# Designing a minibinder for a MarR family transcriptional regulator

Target sequence: MTQPTDKQLATLGAAFNTFTRRYKLADALGPEKPLNELDKQALFYVAEHPECGPSDIARFLAVPHTTISSATDRLAKRGLLKRTRPEEDRRAVALDLSDEGRRRVEGFLAAYRELHLRMLQPLSTAERDAFVGMITKIVYDEG

Starting binder sequence: MSKAEEISKALFEEFLNFYAEKKEKFSGGTPEPVEKAAKRILESYDEPDFDPDFYYEQYSEILGNLKNDKDYEEAKIELKERFDKIIEKIKS

Here is the predicted structure of the unmutated complex.
């Protein structure tokens, strides 16, 4: 198997830089008050893992627990998270999205869906299938 | 007003000036969405999570509307330099 060419590698880098700018711009021009990247990632984690604890988020994001404590405090202060204490362990904290947090996550996902629609629009049906297949192969390759 | 609030207002005004200076390099449209986005950044001021780097990062995301990567990278550097000068002056 021959190596990828320098031109292919440069093209890939430029494309990813362009996509990164487009995602960031979609976030910036959205109707909601901005969140920093850490707070956004924590919010998405809670959306996917209802009743998780702060330690779960810290482990997933590979950051200190104190960093997550600050992030969840900010999110709760903004009304995006709820905290409860399980009856079986009152010292534990369980995290869930508030109704506003859920709407906020749905807003992010809708904006990204629109971006993905535009990304695929110039491709034929066959090209879309191939592209999605190649990206999936790349993302889930263990090497 | 606190120094943190003073900084946030100064960075907002400087960003709008900076954007106006570079407008021919941005992808089309009216300035209204940019002004609304910048206003939301200003209005996210909160103690105790005030951090000038947050404002720089958020305003830099709006610069993604620039037409090409070179202009984008140059604009980020220039914006950082302007913001740093303002912060230094207010904290002096």

All structures and binding effects described here come from computation, not measurement.

1. Problem: Binder F54 and Q58 rest on target P34, with F54 also reaching target N36. E61 meets target K24, and D69 forms a salt bridge with target R21. What do F54D, Q58F, E61A and D69P do? Solution: Predicted binding is greatly reduced, and no reliable pose emerges. Losing the salt bridge or putting proline in a helix could contribute, but neither is isolated.

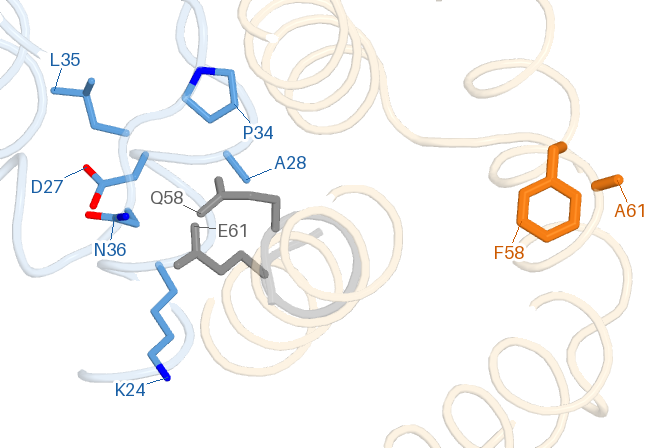
Q58F and E61A are overlaid on the earlier pose near target K24, P34 and N36, with old side chains gray, new ones orange and target residues blue. Only one of the repeated predictions is pictured each time, with dashes for its possible hydrogen bonds; the text goes by what most predictions agree on, which may be fewer bonds.

2. Problem: I41, in binder helix 2, only grazes target P34. How does I41W fare? Solution: It ranks far lower than the start, with no dependable placement. The bulky indole probably does not fit beside this target loop.

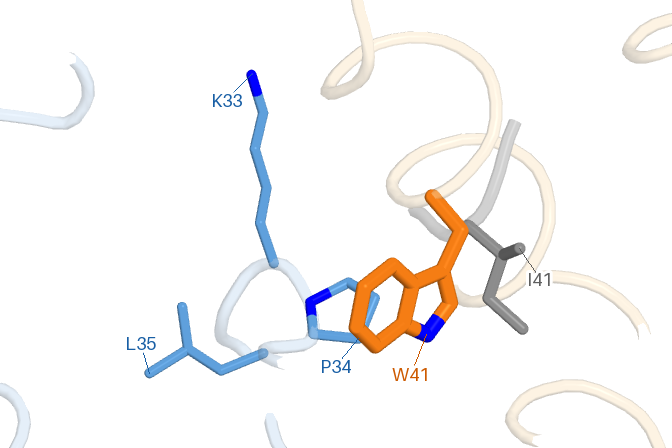
I41W is overlaid on the earlier pose near target K33, P34 and L35.

3. Problem: Binder A37 sits against target L29, while V34, I41 and D49 skim target L29, P34 and R74, respectively. What follows from V34M, A37Q, I41Y and D49P? Solution: They are predicted to weaken binding sharply, leaving the pose uncertain. Three larger side chains may crowd helix 2, though the loop proline could also matter.

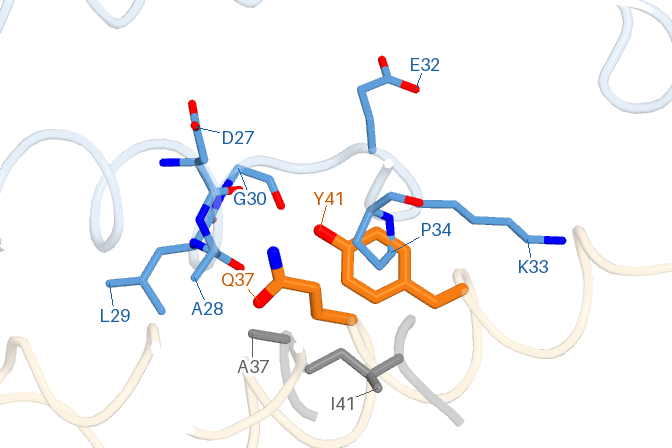
A37Q and I41Y are overlaid on the earlier pose near target L29 and P34.

4. Problem: Binder loop residue L66 lightly touches target R21. What does L66D do? Solution: Predicted binding is much reduced, and no convincing complex forms. Although aspartate can pair with arginine, the leucine may be needed to support the binder's own loop.

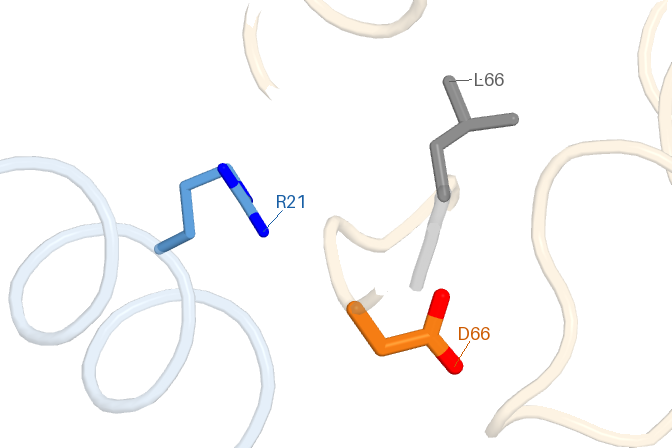
L66D is overlaid on the earlier pose near target R21.

5. Problem: N65, in binder helix 3, lies against target L25, and L66 brushes target R21. What about N65W with L66Y? Solution: The variant ranks far lower than the start and cannot be placed reliably. Two aromatic rings may be too much against the target helix.

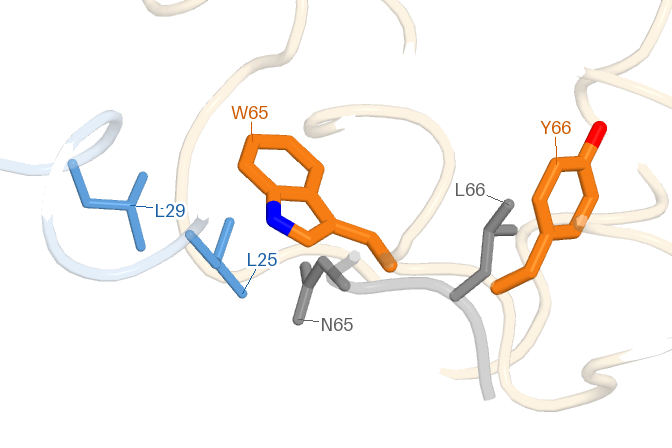
N65W and L66Y are shown with target L25 and L29.

6. Problem: Binder R40 hydrogen-bonds to the target G30 backbone and rests on target P31. E43 grazes target K33, while Q58 and E61 meet target P34 and K24. How do R40K, E43L, Q58I and E61D fare? Solution: Predicted binding is greatly reduced, with no trustworthy pose. Lysine may not reproduce arginine's hydrogen bonding, but any of the four could be responsible.

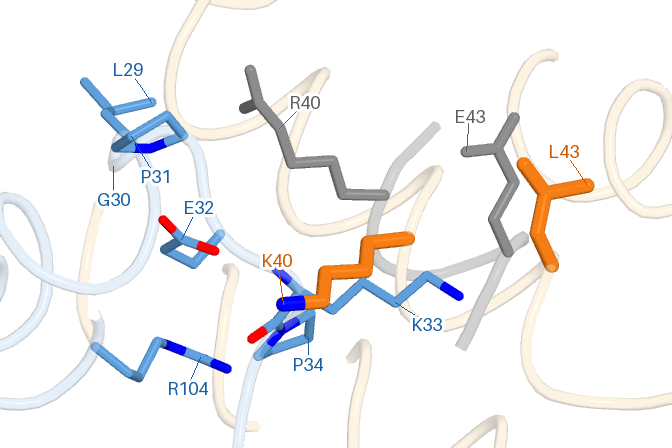
R40K and E43L are overlaid on the earlier pose near target G30, P31 and K33.

7. Problem: E61, in binder helix 3, leans on target K24. What does E61N do? Solution: Predicted binding is greatly improved, and this variant becomes the current lead. N61 still meets target K24, so the contacts do not explain the gain. A shorter, neutral amide may be easier to bury here, even beside a lysine.

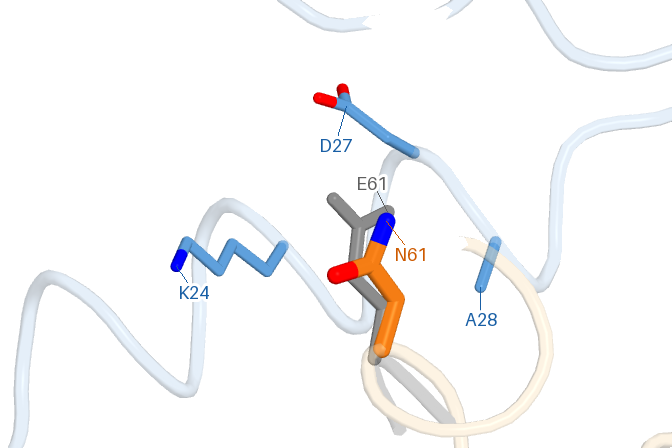
E61N is shown with target K24, D27 and A28.

8. Problem: D69, in binder helix 4, pairs with target R21. How does D69S compare? Solution: It ranks far lower than the current lead, and its pose is unresolved. Serine cannot form the salt bridge, which suggests that this charge pair anchors the binder.

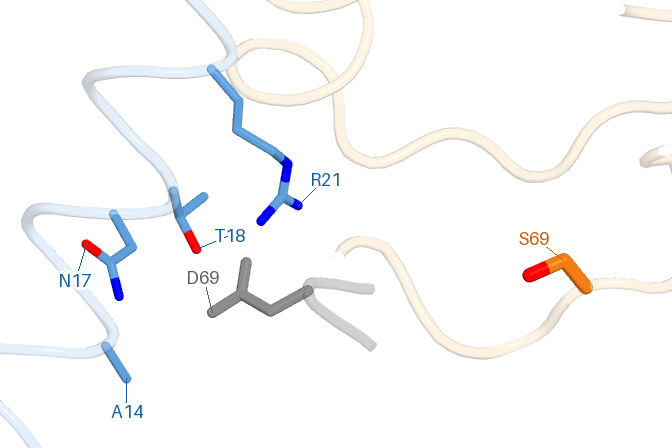
D69S is overlaid on the earlier pose near target N17 and R21.

9. Problem: Binder S44 skims target K33 and P34, and F54 covers target P34 and N36. What comes of S44A with F54Y? Solution: The pair is predicted to weaken binding. Y54 gains a hydrogen bond to the target P34 backbone, and A44 makes only faint contacts. Binder D46 and E47 lose their salt bridges to target K33, which may outweigh the new bond.

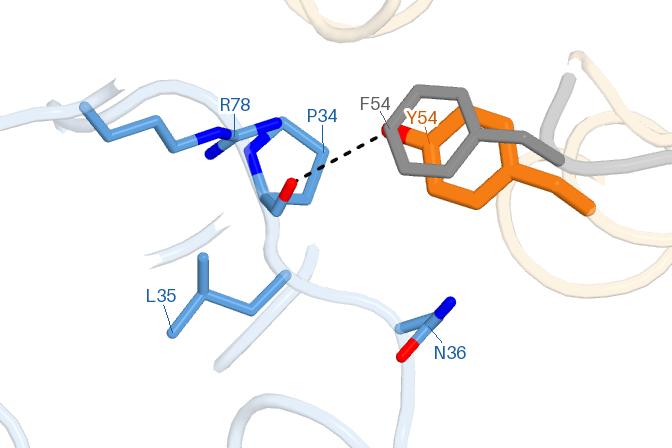
F54Y is shown with target P34, L35 and N36.

10. Problem: In the binder's loops, P48 rests on target K77 and K67 grazes target R21. What do P48D and K67Q do? Solution: The variant ranks higher and becomes the current lead. Both new residues touch the target only lightly, but binder D46 switches its salt bridge from target K33 to target K77, while E47 loses contact with target K33 and R78. A more acidic loop may suit this basic patch.

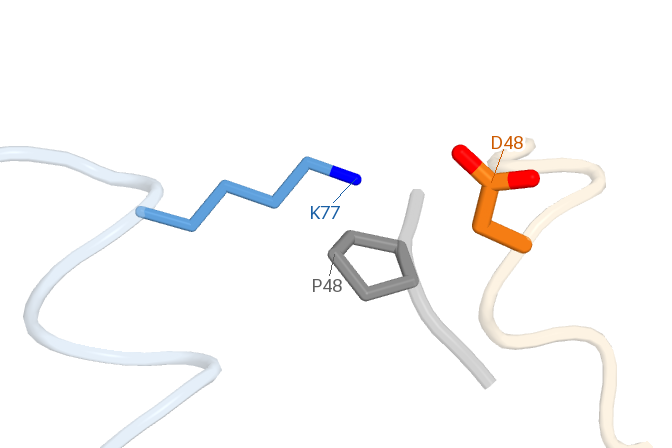
P48D is shown near target K77, with the old binder overlaid on the new pose.

11. Problem: Binder D49 forms a salt bridge with target R74, and F54 lies over target P34 and N36. How do D49W and F54V fare? Solution: Predicted binding is reduced. W49 lies against target R74 and K77 without a charge pair, and V54 hardly reaches target N36. Losing either the acid or the phenyl ring could explain the drop.

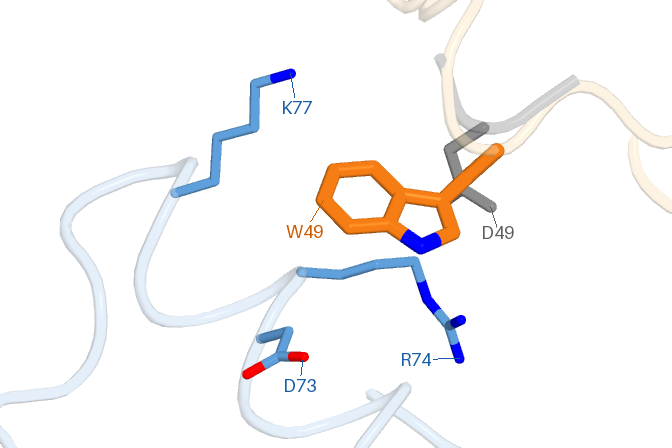
D49W is shown with target D73, R74 and K77.

12. Problem: Binder G29 has no steady contact, and Q58 touches target P34 and hydrogen-bonds to the target L35 backbone. N65 meets target L25, and Q67 brushes target R21. What follows from G29L, Q58I, N65G and Q67K? Solution: They are predicted to strengthen binding, and all four pass into the current lead. Binder L29 meets target L29, I58 settles on target P34 and N36, and G65 only skims target L25. The restored K67 hydrogen-bonds through its backbone to target R21, and binder E57 engages target N36 and E37. Added hydrophobic contact plausibly helps, though no single change can be credited.

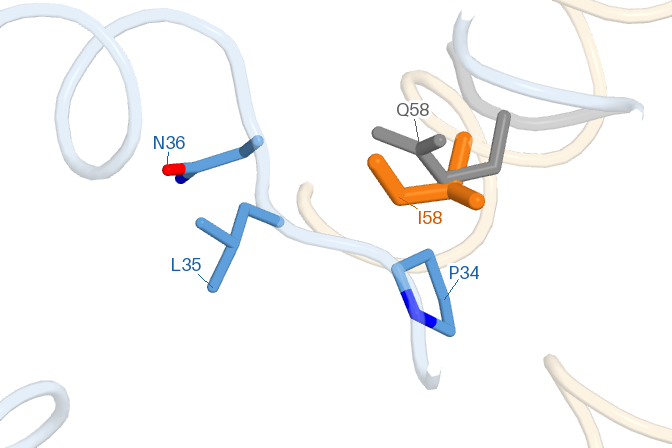
Q58I is shown with target P34, L35 and N36.

13. Problem: Binder A37 grazes target A28 and L29, and G64 grazes target R21 and L25. What about A37V with G64Y? Solution: This variant ranks far lower. V37 presses on target L29, and Y64 on target R21, K24 and L25. Binder R40, N61 and D69 each lose a contact, so the added bulk may displace more useful interactions.

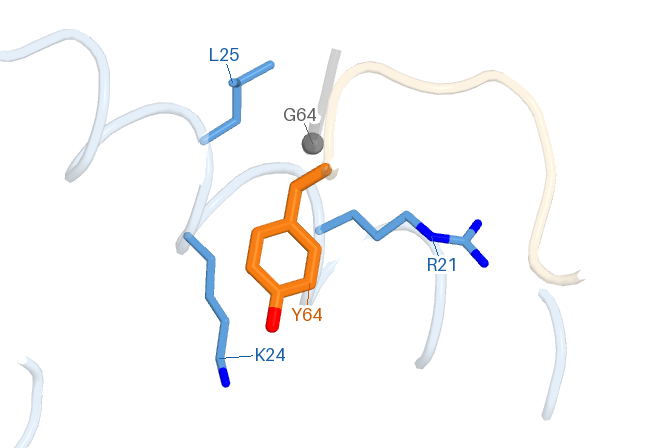
G64Y is shown with target R21, K24 and L25.

14. Problem: Binder I41 skims target P34, S44 rests on it, N61 meets target K24, and K91 has no steady contact. What do I41F, S44A, N61L and K91L do? Solution: Predicted binding is sharply reduced, with no reliable pose. An aromatic ring at position 41 is a suspect, given I41W, but losing the N61 amide could also count.

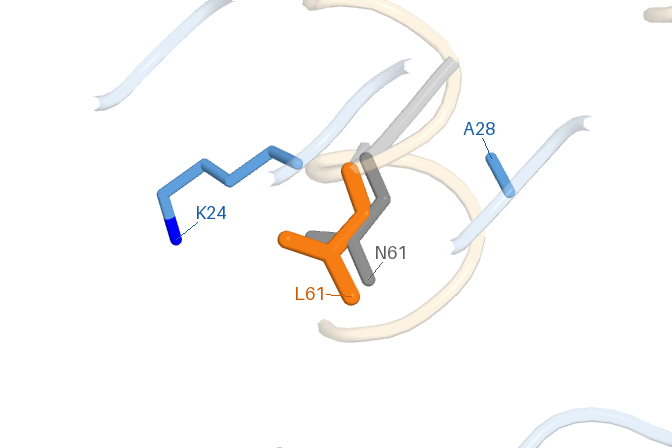
N61L is overlaid on the earlier pose near target K24 and A28.

15. Problem: G64, late in binder helix 3, lightly touches target R21 and L25. How does G64Y fare alone? Solution: It ranks lower than the current lead. Y64 reaches target R21 and K24, but binder I58, D69 and Y72 lose packing against target N36, N17 and R21, respectively. The ring probably shifts the interface, and the steeper fall in variant 13 suggests that A37V adds a cost there.

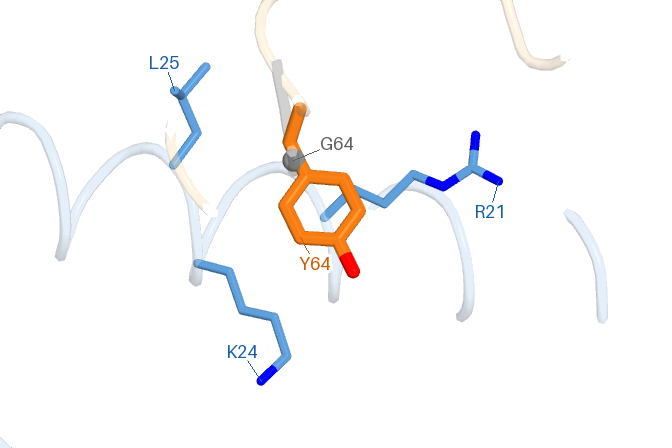
G64Y is shown beside target R21, K24 and L25.

16. Problem: Binder G64 makes only glancing contact with target R21 and L25. What does G64E do? Solution: It is predicted to weaken binding greatly. E64 forms a salt bridge with target R21 and meets target K24 and L25, yet binder D69 again loses packing with target N17. As with tyrosine, a large side chain here seems to disturb the neighbouring fit.

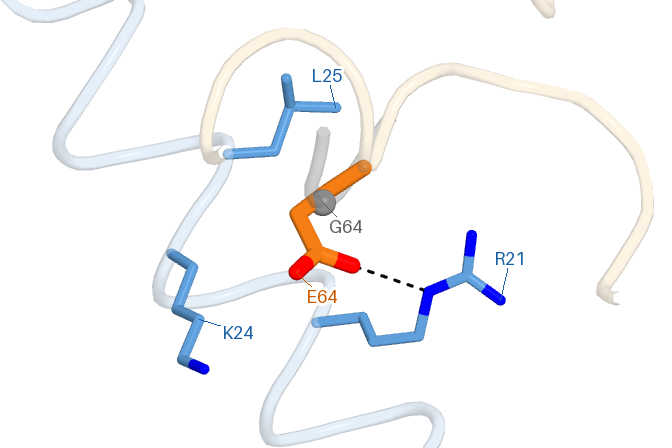
G64E is shown with target R21, K24 and L25.

17. Problem: Binder R40 hydrogen-bonds to the backbone of target L29 and G30, and G65 skims target L25. D48 and D69 form salt bridges with target K77 and R21. What comes of R40I, D48W, G65M and D69Q? Solution: Predicted binding is greatly reduced. I40 lies against target P31 and K33, W48 against target R74, and M65 against target L25, while Q69 hydrogen-bonds to target R21. These contacts apparently cannot replace the lost backbone bonds and charge pairs.

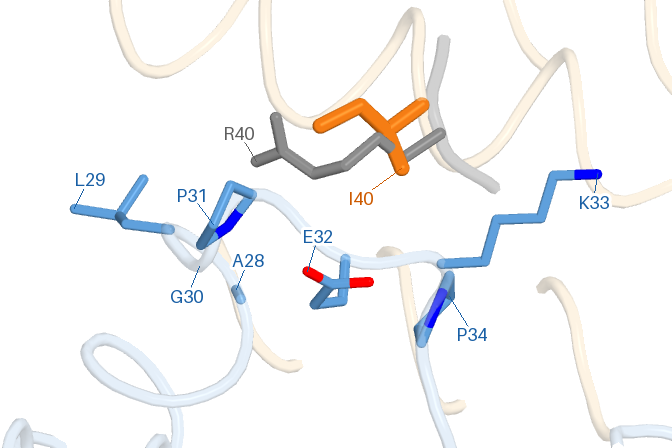
R40I is shown with target L29, G30, P31 and K33.

18. Problem: E57, in binder helix 3, rests on target N36 and hydrogen-bonds to the target E37 backbone. How does E57N compare? Solution: The variant ranks lower. N57 holds no steady contact, and binder I58 slips off target N36. Asparagine is probably too short to reach that backbone.

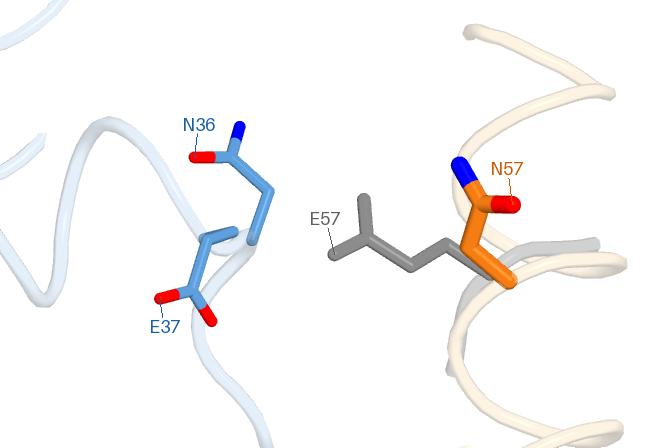
E57N is shown with target N36 and E37.

The best design overall is variant 12, which ranks far higher than the start and has a confidently predicted interface. It carries G29L, P48D, Q58I, E61N and N65G.

Final binder sequence: MSKAEEISKALFEEFLNFYAEKKEKFSGLTPEPVEKAAKRILESYDEDDFDPDFYYEIYSNILGGLKNDKDYEEAKIELKERFDKIIEKIKS

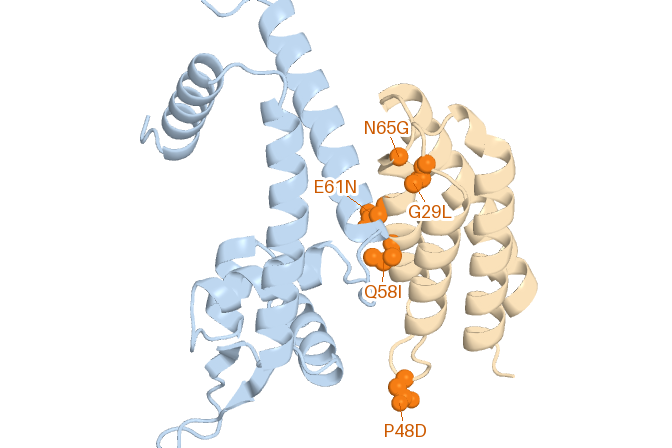
The final complex shows the target in pale blue and the binder in pale orange, with side chains that differ from the start as orange spheres.

The predictions favor a binder that combines nonpolar packing with hydrogen bonds to the target backbone. Binder F54 and I58 cover target P34 and N36, with the small S44 alongside, and binder L29 meets target L29. The long polar side chains of binder R40 and E57 reach the backbone at either end of that target loop.

They also favor acids facing the target's basic residues: binder D69 at target R21, and binder D46, D48 and D49 near target K77 and R74. Single changes give the clearest support for asparagine at binder position 61, aspartate at 69, glutamate at 57, leucine at 66 and glycine at 64. The predictions argue against aromatic bulk at 41, large side chains at 64, and trading salt bridges or backbone bonds for extra packing at 40, 48, 49 and 69.